User: Which surface of the target does this binder cover? The target is a bacterial DUF1330 domain-containing protein, and the design is a 72-residue minibinder.

Target sequence: MFHPETPPGARAHLAHRTPRPWQSAAMAIDPTGADMKAFLGAAPDEPVTMLNLLRFVEGGRARYDEYIAHFRRTSERFGAQVVYYGYGGAPVVAEQGQDWDAVLLVHYPSRRAFSDMVRDPEYQQGTHLRTEALVEAVLQPTTPAP

Starting binder: QKLSEAAKRQLQQIYNILVVYMDEDDPSDEEVEERIDKYEEALKAAGDADPEEISEAFKELRKKVREARAAQ

Structure prediction before any mutation:
Amino acid sequence: MFHPETPPGARAHLAHRTPRPWQSAAMAIDPTGADMKAFLGAAPDEPVTMLNLLRFVEGGRARYDEYIAHFRRTSERFGAQVVYYGYGGAPVVAEQGQDWDAVLLVHYPSRRAFSDMVRDPEYQQGTHLRTEALVEAVLQPTTPAP
Amino acid sequence: QKLSEAAKRQLQQIYNILVVYMDEDDPSDEEVEERIDKYEEALKAAGDADPEEISEAFKELRKKVREARAAQ
Repeated sequence: MFHPETPPGARAHLAHRTPRPWQSAAMAIDPTGADMKAFLGAAPDEPVTMLNLLRFVEGGRARYDEYIAHFRRTSERFGAQVVYYGYGGAPVVAEQGQDWDAVLLVHYPSRRAFSDMVRDPEYQQGTHLRTEALVEAVLQPTTPAP
Repeated sequence: QKLSEAAKRQLQQIYNILVVYMDEDDPSDEEVEERIDKYEEALKAAGDADPEEISEAFKELRKKVREARAAQ
């Protein structure tokens, strides 16, 4: 009674029979208050480079580029530095769902600086551009390897 | 409201930020209201949506904030 190996965790969310749309939609693209609280609580004063893995809607690259212009203008006073922004090509090695349309790396002098930027009304003025551009995103803190 | 889905998610994000602000910073009622006013002003200045629709959405947001504060 065995079938070929498929990673169970990677396939659990393929069962659309019992969706949790309000939770899934909110958590997939925009951070929640609980997400931000957990993020800050871990290391509020440490520098962080935020990894963004982005999947666009149709036409979304142009919308996201508008968001990037807004981001660059409104994030500077918080010390944000774009380390890298690049468009994804066809992956050389990837499992299903591991390809991305763009990768953005942004360095912040502290996790608190990132949180202060997110809370800033001028930054929030253009966040709909980001939301409109994306069907899926990962936003993940990273620290330099030794 | 006639706001786009993206604008509705933006307002939800602002609400979530305010909930954290109220929980962690213990602001006065005046400080909370001033912060909400700044968000409303910023979204109106963007020019992407009808200012009257933004005002109506923020009326509802203020109601939700008052309810969240009373429940604390």

Expert: It covers a mostly helical patch formed by two stretches of the target, roughly residues 26 to 37 and 112 to 132. The binder meets it with its first two helices and nearby loops. All structures and binding effects here come from computation, not measurement.

User: Each step changes the parent sequence, meaning the best binder so far. What do A45->F and D48->F do?

Expert: A45 in helix 2 grazes target Q125, while loop residue D48 lies against target H128 and hydrogen-bonds to it. The pair brings a large predicted loss. No reliable binding arrangement emerges, perhaps because of the added bulk or because phenylalanine cannot make that hydrogen bond.

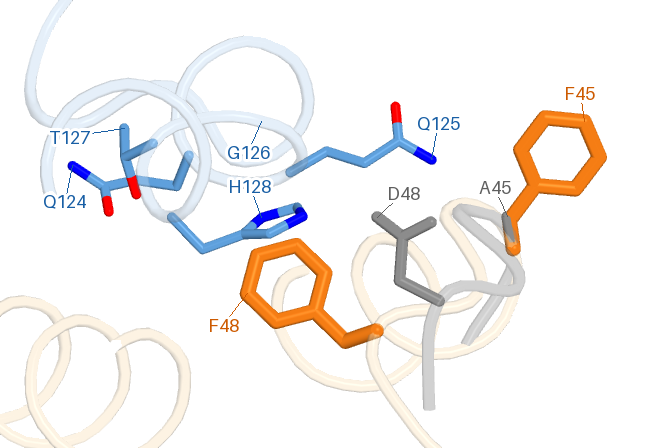
A45->F and D48->F overlaid on the parent's pose near target Q125 and H128, with old side chains gray, new ones orange and target residues blue. The close-ups each come from a single predicted structure, whose polar contacts are dashed; the description keeps to bonds found in a majority of the models.

User: What about I17->R with Y39->H?

Expert: I17 in helix 1 rests against target V118, R119 and Q124. Y39 in helix 2 contacts target P121 and Q124 and hydrogen-bonds to the R119 backbone. These changes are expected to reduce affinity sharply, leaving the binder's placement uncertain. Arginine may be repelled by target R119, and histidine may not reach its backbone.

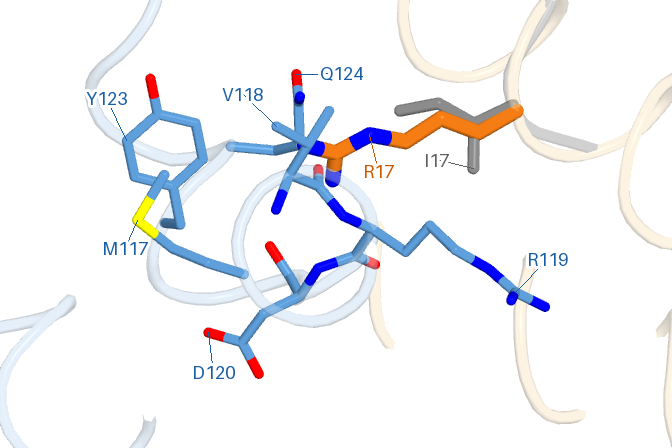
I17->R overlaid on the parent's pose, with target V118, R119 and Q124.

User: And A7->R?

Expert: A7 in helix 1 has no consistent contact with the target. The change is predicted to strengthen binding greatly, so it enters the parent sequence. R7 reaches target H128, and neighboring A6 gains contact with target T131. The long side chain probably covers histidine surface that alanine cannot reach, outweighing the lost contact of V20 with target G33 and the lost salt bridge from D25 to target R119.

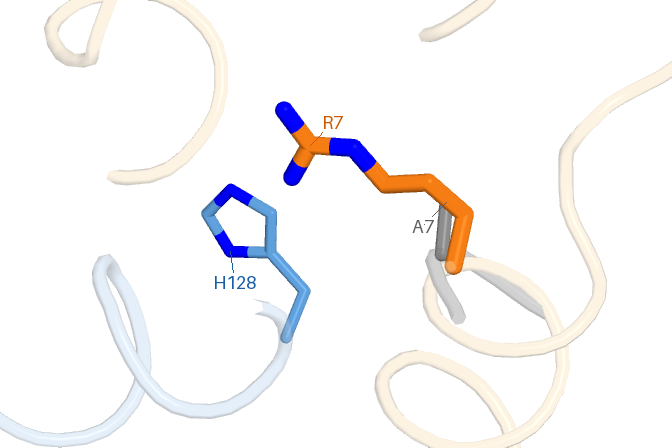
A7->R beside target H128.

User: What happens with A6->L?

Expert: A6 in helix 1 nestles against target H128, T131 and E132. Leucine makes a much poorer predicted binder. It keeps only target E132, and binder R7 loses target H128, suggesting that this spot has room only for a small side chain.

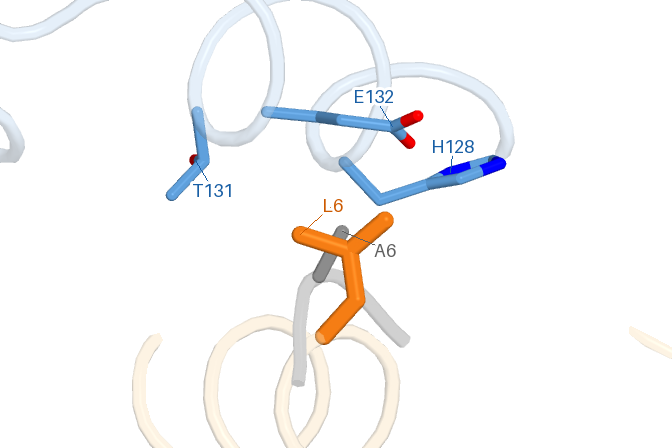
A6->L with target H128, T131 and E132.

User: How does I17->K fare?

Expert: In the current parent, I17 touches target R119 and Q124. Lysine is predicted to be very harmful, and no dependable complex results. This single change suggests that a positive charge is a poor substitute for a hydrophobic group beside target R119, consistent with the earlier arginine variant.

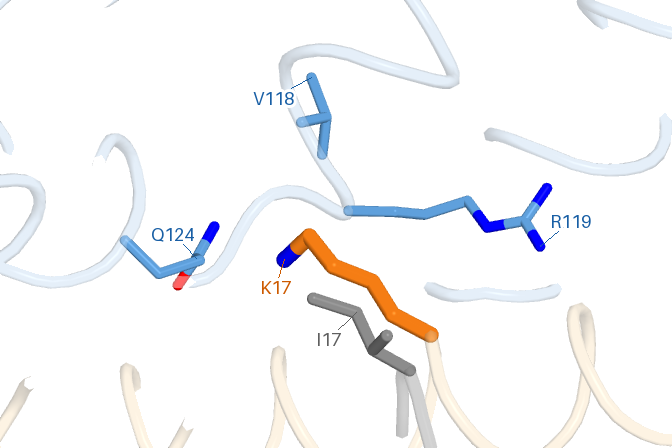
I17->K with target V118, R119 and Q124.

User: What follows from R9->V and Q10->Y?

Expert: In helix 1, R9 touches target T131, while Q10 contacts target H128 and hydrogen-bonds to the backbone of Q124 and Q125. The predicted loss is large. V9 still meets target T131, but Y10 merely leans on target Q124, and D48 loses its bond to target H128. The missing hydrogen bonds are a plausible cause, though neither change is isolated.

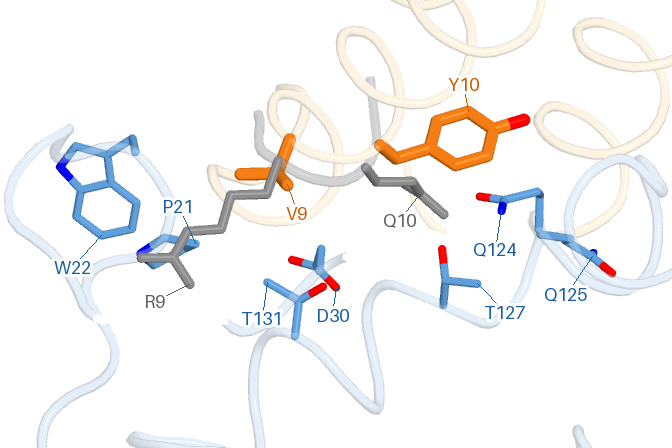
R9->V and Q10->Y with target D30, Q124, Q125 and T131.

User: And R7->P together with R9->K?

Expert: R7 lies against target H128, and R9 against target T131. This step is predicted to weaken binding greatly. K9 keeps its contact, but P7 has no lasting partner. Proline may both uncover the histidine and disturb helix 1, since it lacks a backbone amide hydrogen.

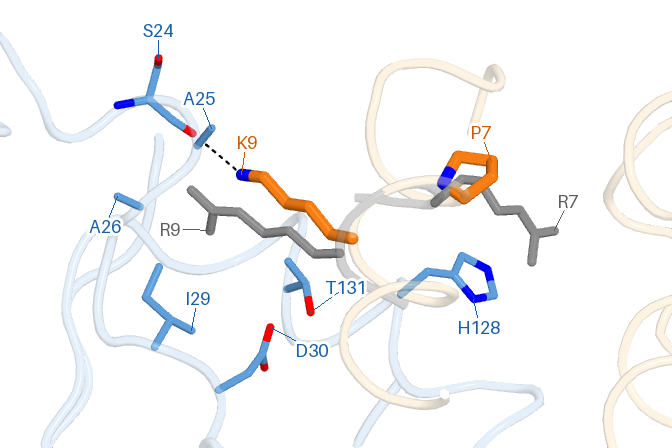
R7->P and R9->K with target D30, H128 and T131.

User: What do V20->G and A42->K do?

Expert: V20 in helix 1 only brushes target R119. A42 in helix 2 sits against target P121, and its backbone hydrogen-bonds to target Q125. Predicted affinity falls steeply, with no well-defined binding position. Glycine may loosen the helix, while lysine may crowd a close approach to the target.

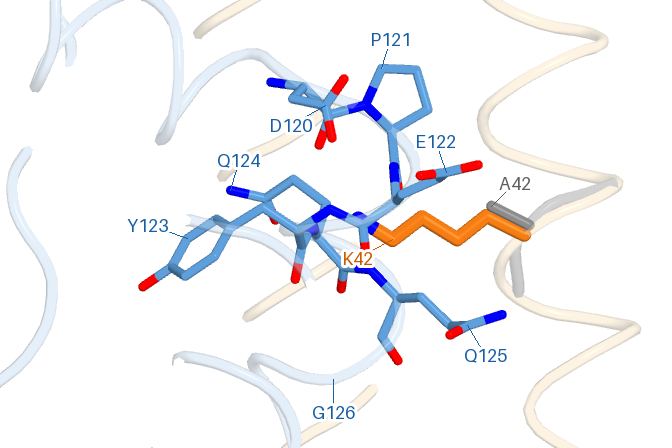
A42->K overlaid on the parent's pose near target P121 and Q125.

User: How about I14->V with Y39->R?

Expert: I14 in helix 1 touches target Q124, and Y39 bonds to the target's R119 backbone while contacting P121 and Q124. The result is a far poorer predicted binder that cannot be placed reliably. Valine shortens a hydrophobic side chain, and arginine replaces an aromatic ring with positive charge near target R119; either could be responsible.

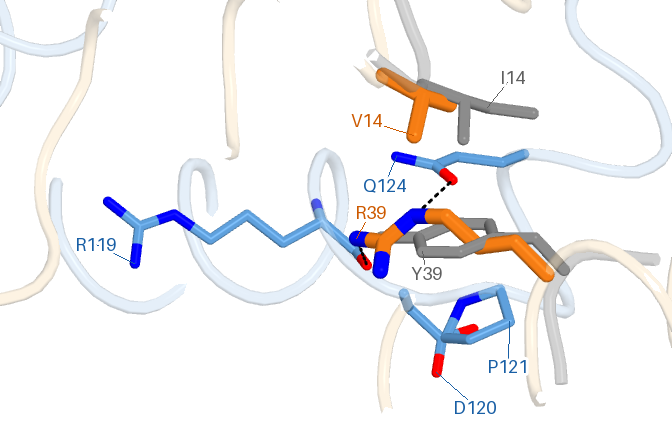
I14->V and Y39->R with target R119, P121 and Q124.

User: What does L43->P do?

Expert: L43 in helix 2 makes only glancing contact with target Q124 and Q125. Proline is expected to reduce affinity greatly. P43 has no steady partner, binder A42 loses target P121 and its hydrogen bond to Q125, and binder I14 loses target Q124. Proline probably distorts the helix, displacing its neighbors.

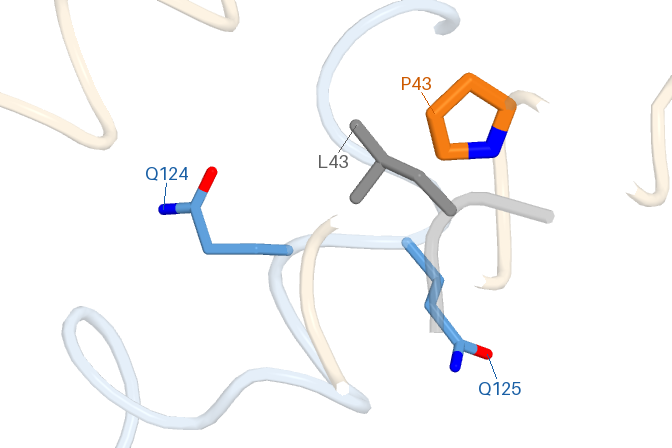
L43->P with target Q124 and Q125.

User: And R7->L with R9->V?

Expert: The arginines contact target H128 and T131, respectively. Replacing them gives a predicted loss. The binder shifts, with V9 touching both target residues, L7 finding no regular partner, and A6 losing target T131 and E132. New contacts elsewhere, including Y21 with target M36, apparently do not compensate.

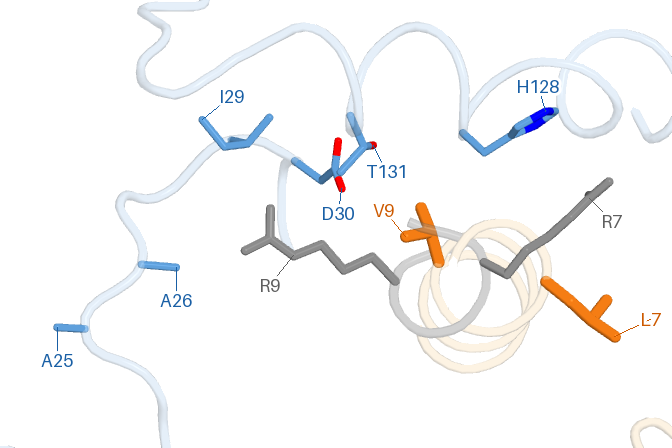
R7->L and R9->V with target D30, H128 and T131.

User: What comes of R7->Q and I17->F?

Expert: R7 meets target H128, and I17 meets target R119 and Q124. Together the changes are predicted to be very harmful. Q7 retains the histidine contact and F17 touches target V118 and R119, but both F17 and I14 lack contact with target Q124. The bulky ring may nudge helix 1 out of place, although glutamine could also contribute.

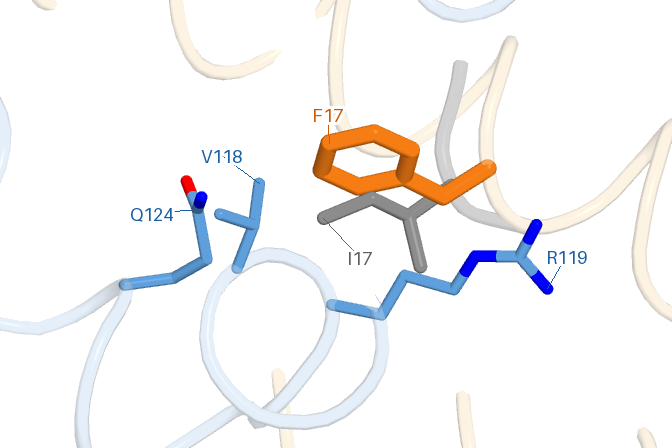
I17->F with target V118, R119 and Q124.

User: What about Q13->S with M22->P?

Expert: Q13 in helix 1 skims target D30, P31, V118 and Q124, while loop residue M22 has no stable target contact. This step is expected to enhance affinity, and both changes join the parent sequence. S13 only grazes target Q124, and P22 target R119, but the binder shifts so that its N16, V20 and Y21 meet target G33. Binder E24 loses a salt bridge to target R119. A smaller side chain or a stiffer loop may permit the new fit; their effects cannot be separated.

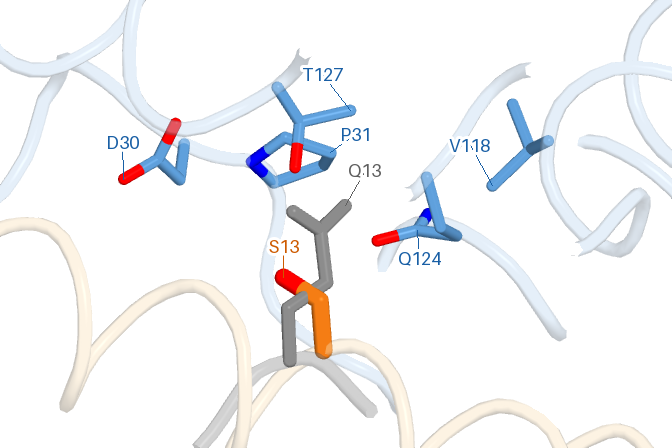
Q13->S with target D30, P31, V118 and Q124.

User: How do P22->F and D23->N fare?

Expert: In the loop, P22 lightly touches target R119, and D23 sits near the like charge of target D116. The outcome is a large predicted loss. Neither new residue holds a target contact, and the binder moves, separating R9 from target D30, its salt-bridge partner in this parent, and from T131. Losing proline's rigidity may outweigh any relief of repulsion.

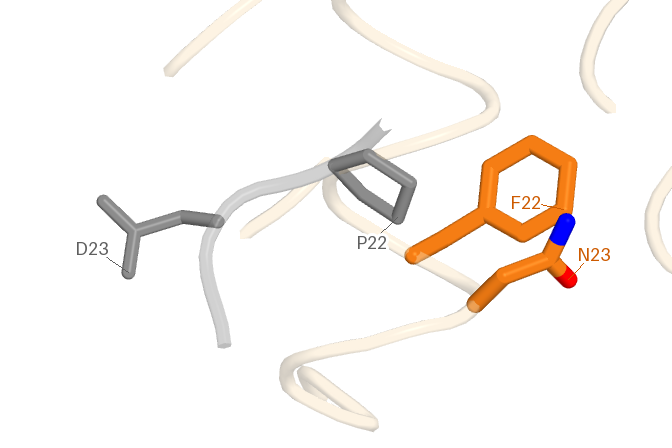
P22->F and D23->N, with the parent binder overlaid on the new pose and no target residue close enough to draw.

User: And P22->W with Y39->L?

Expert: P22 brushes target R119, while Y39 lies against target R119, P121 and Q124 and bonds to the R119 backbone. The pair is predicted to weaken binding substantially. In a shifted pose, W22 still hardly reaches target R119, and L39 keeps target P121 and Q124 without the hydrogen bond. The missing hydroxyl, a looser loop, or both could explain it.

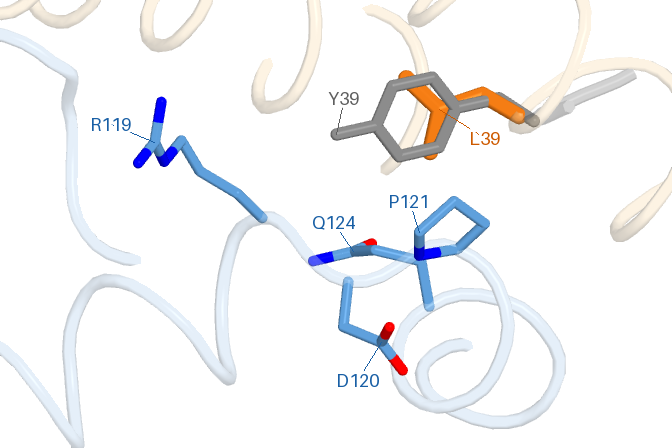
Y39->L with target R119, P121 and Q124.

User: What happens with R7->F and R9->K?

Expert: R7 covers target H128, and R9 touches target T131 while forming a salt bridge with target D30. This variant is a much poorer predicted binder, with no trustworthy placement. Lysine preserves the charge, so arginine's reach or shape may matter at one or both positions.

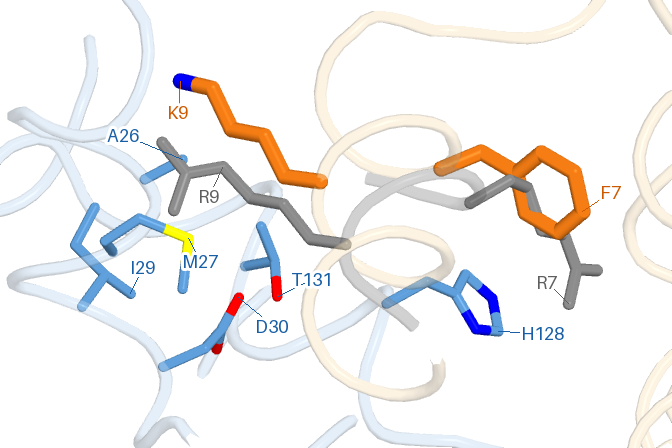
R7->F and R9->K with target D30, H128 and T131.

User: What about V20->A and A46->T?

Expert: V20 now rests against target G33 and K37, and A46 in helix 2 against target Q125. A large loss is predicted. A20 keeps only target G33, T46 scarcely meets target Q125, and the R9 salt bridge to target D30 disappears. Alanine may be too short at one site, and branched threonine awkward in the helix at the other.

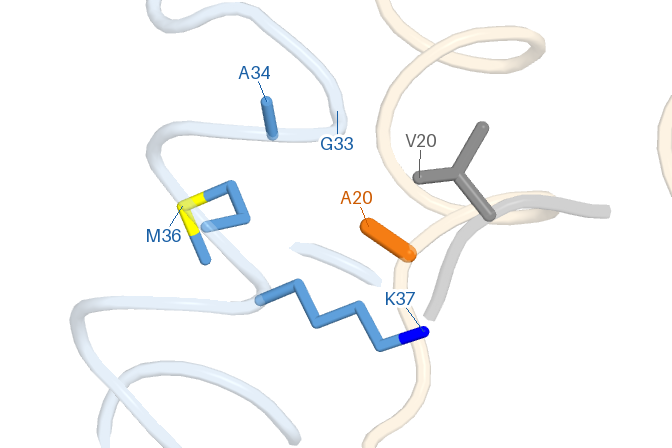
V20->A with target G33, M36 and K37.

User: How does L43->H do?

Expert: L43 sits just within reach of target Q124 and Q125. Histidine is expected to reduce affinity. It hydrogen-bonds to target Q124, but binder I14 loses that same residue, and R9 no longer lies snugly against target D30 and T131. The new bond seems not to repay the disturbed packing.

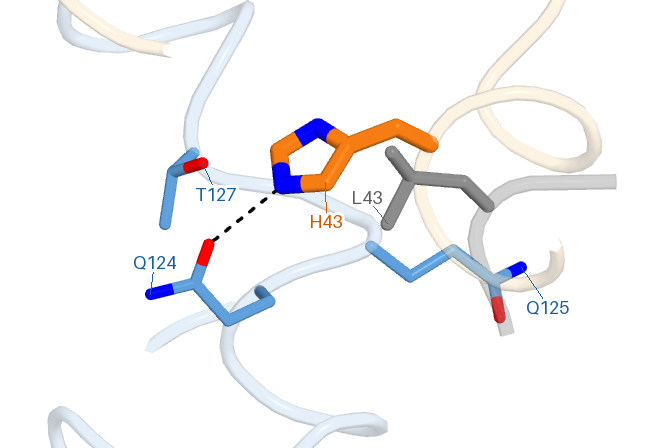
L43->H with target Q124, Q125 and T127.

User: And L43->T with A46->T?

Expert: L43 grazes target Q124 and Q125, and A46 contacts target Q125. The step is predicted to be very harmful, and the bound arrangement is unresolved. Contacts therefore offer no explanation, but threonine suits helices less well than leucine or alanine and may destabilize helix 2.

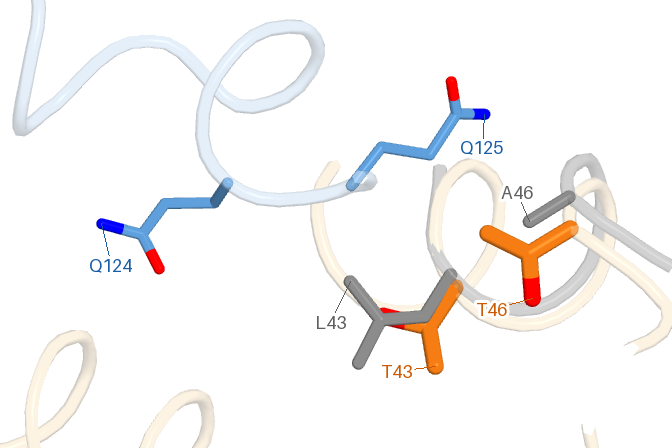
L43->T and A46->T overlaid on the parent's pose, with target Q124 and Q125.

User: Which design comes out best overall?

Expert: The one carrying A7->R, Q13->S and M22->P. It is a far better predicted binder than the start, with a confidently modelled interface.

Its sequence is: QKLSEARKRQLQSIYNILVVYPDEDDPSDEEVEERIDKYEEALKAAGDADPEEISEAFKELRKKVREARAAQ

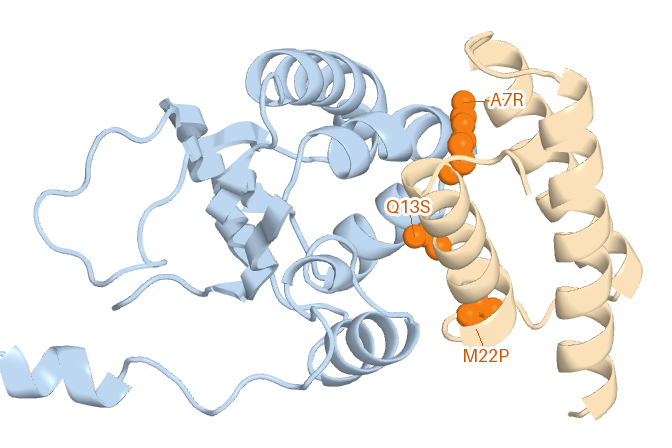
The whole final complex, with the target pale blue, the binder pale orange and the side chains from A7->R, Q13->S and M22->P as orange spheres.

User: So what does this target want from a binder?

Expert: On binder helix 1, the predictions favor small A6 against target H128, T131 and E132, long R7 over target H128, and R9 paired with target D30. Polar Q10 supplies hydrogen bonds to target Q124 and T127. Aliphatic I14 and I17 cover the surface around target V118, R119 and Q124, while V20 and Y21 meet target G33 and K37. Small S13 and rigid P22 are favored as a pair.

On binder helix 2, the preference is for Y39, with its ring against target P121 and a hydrogen bond to the target's R119 backbone. Small A42 and A46 fit beside target Q125, L43 probably supports the helix, and loop residue D48 bonds to target H128. Many of these preferences rest on paired changes, so they are less certain individually.

The predictions disfavor bulk at binder position 6, positive charge at 17, proline or polar residues at 43, and combinations that remove the hydrogen bonds of Q10, Y39 or D48.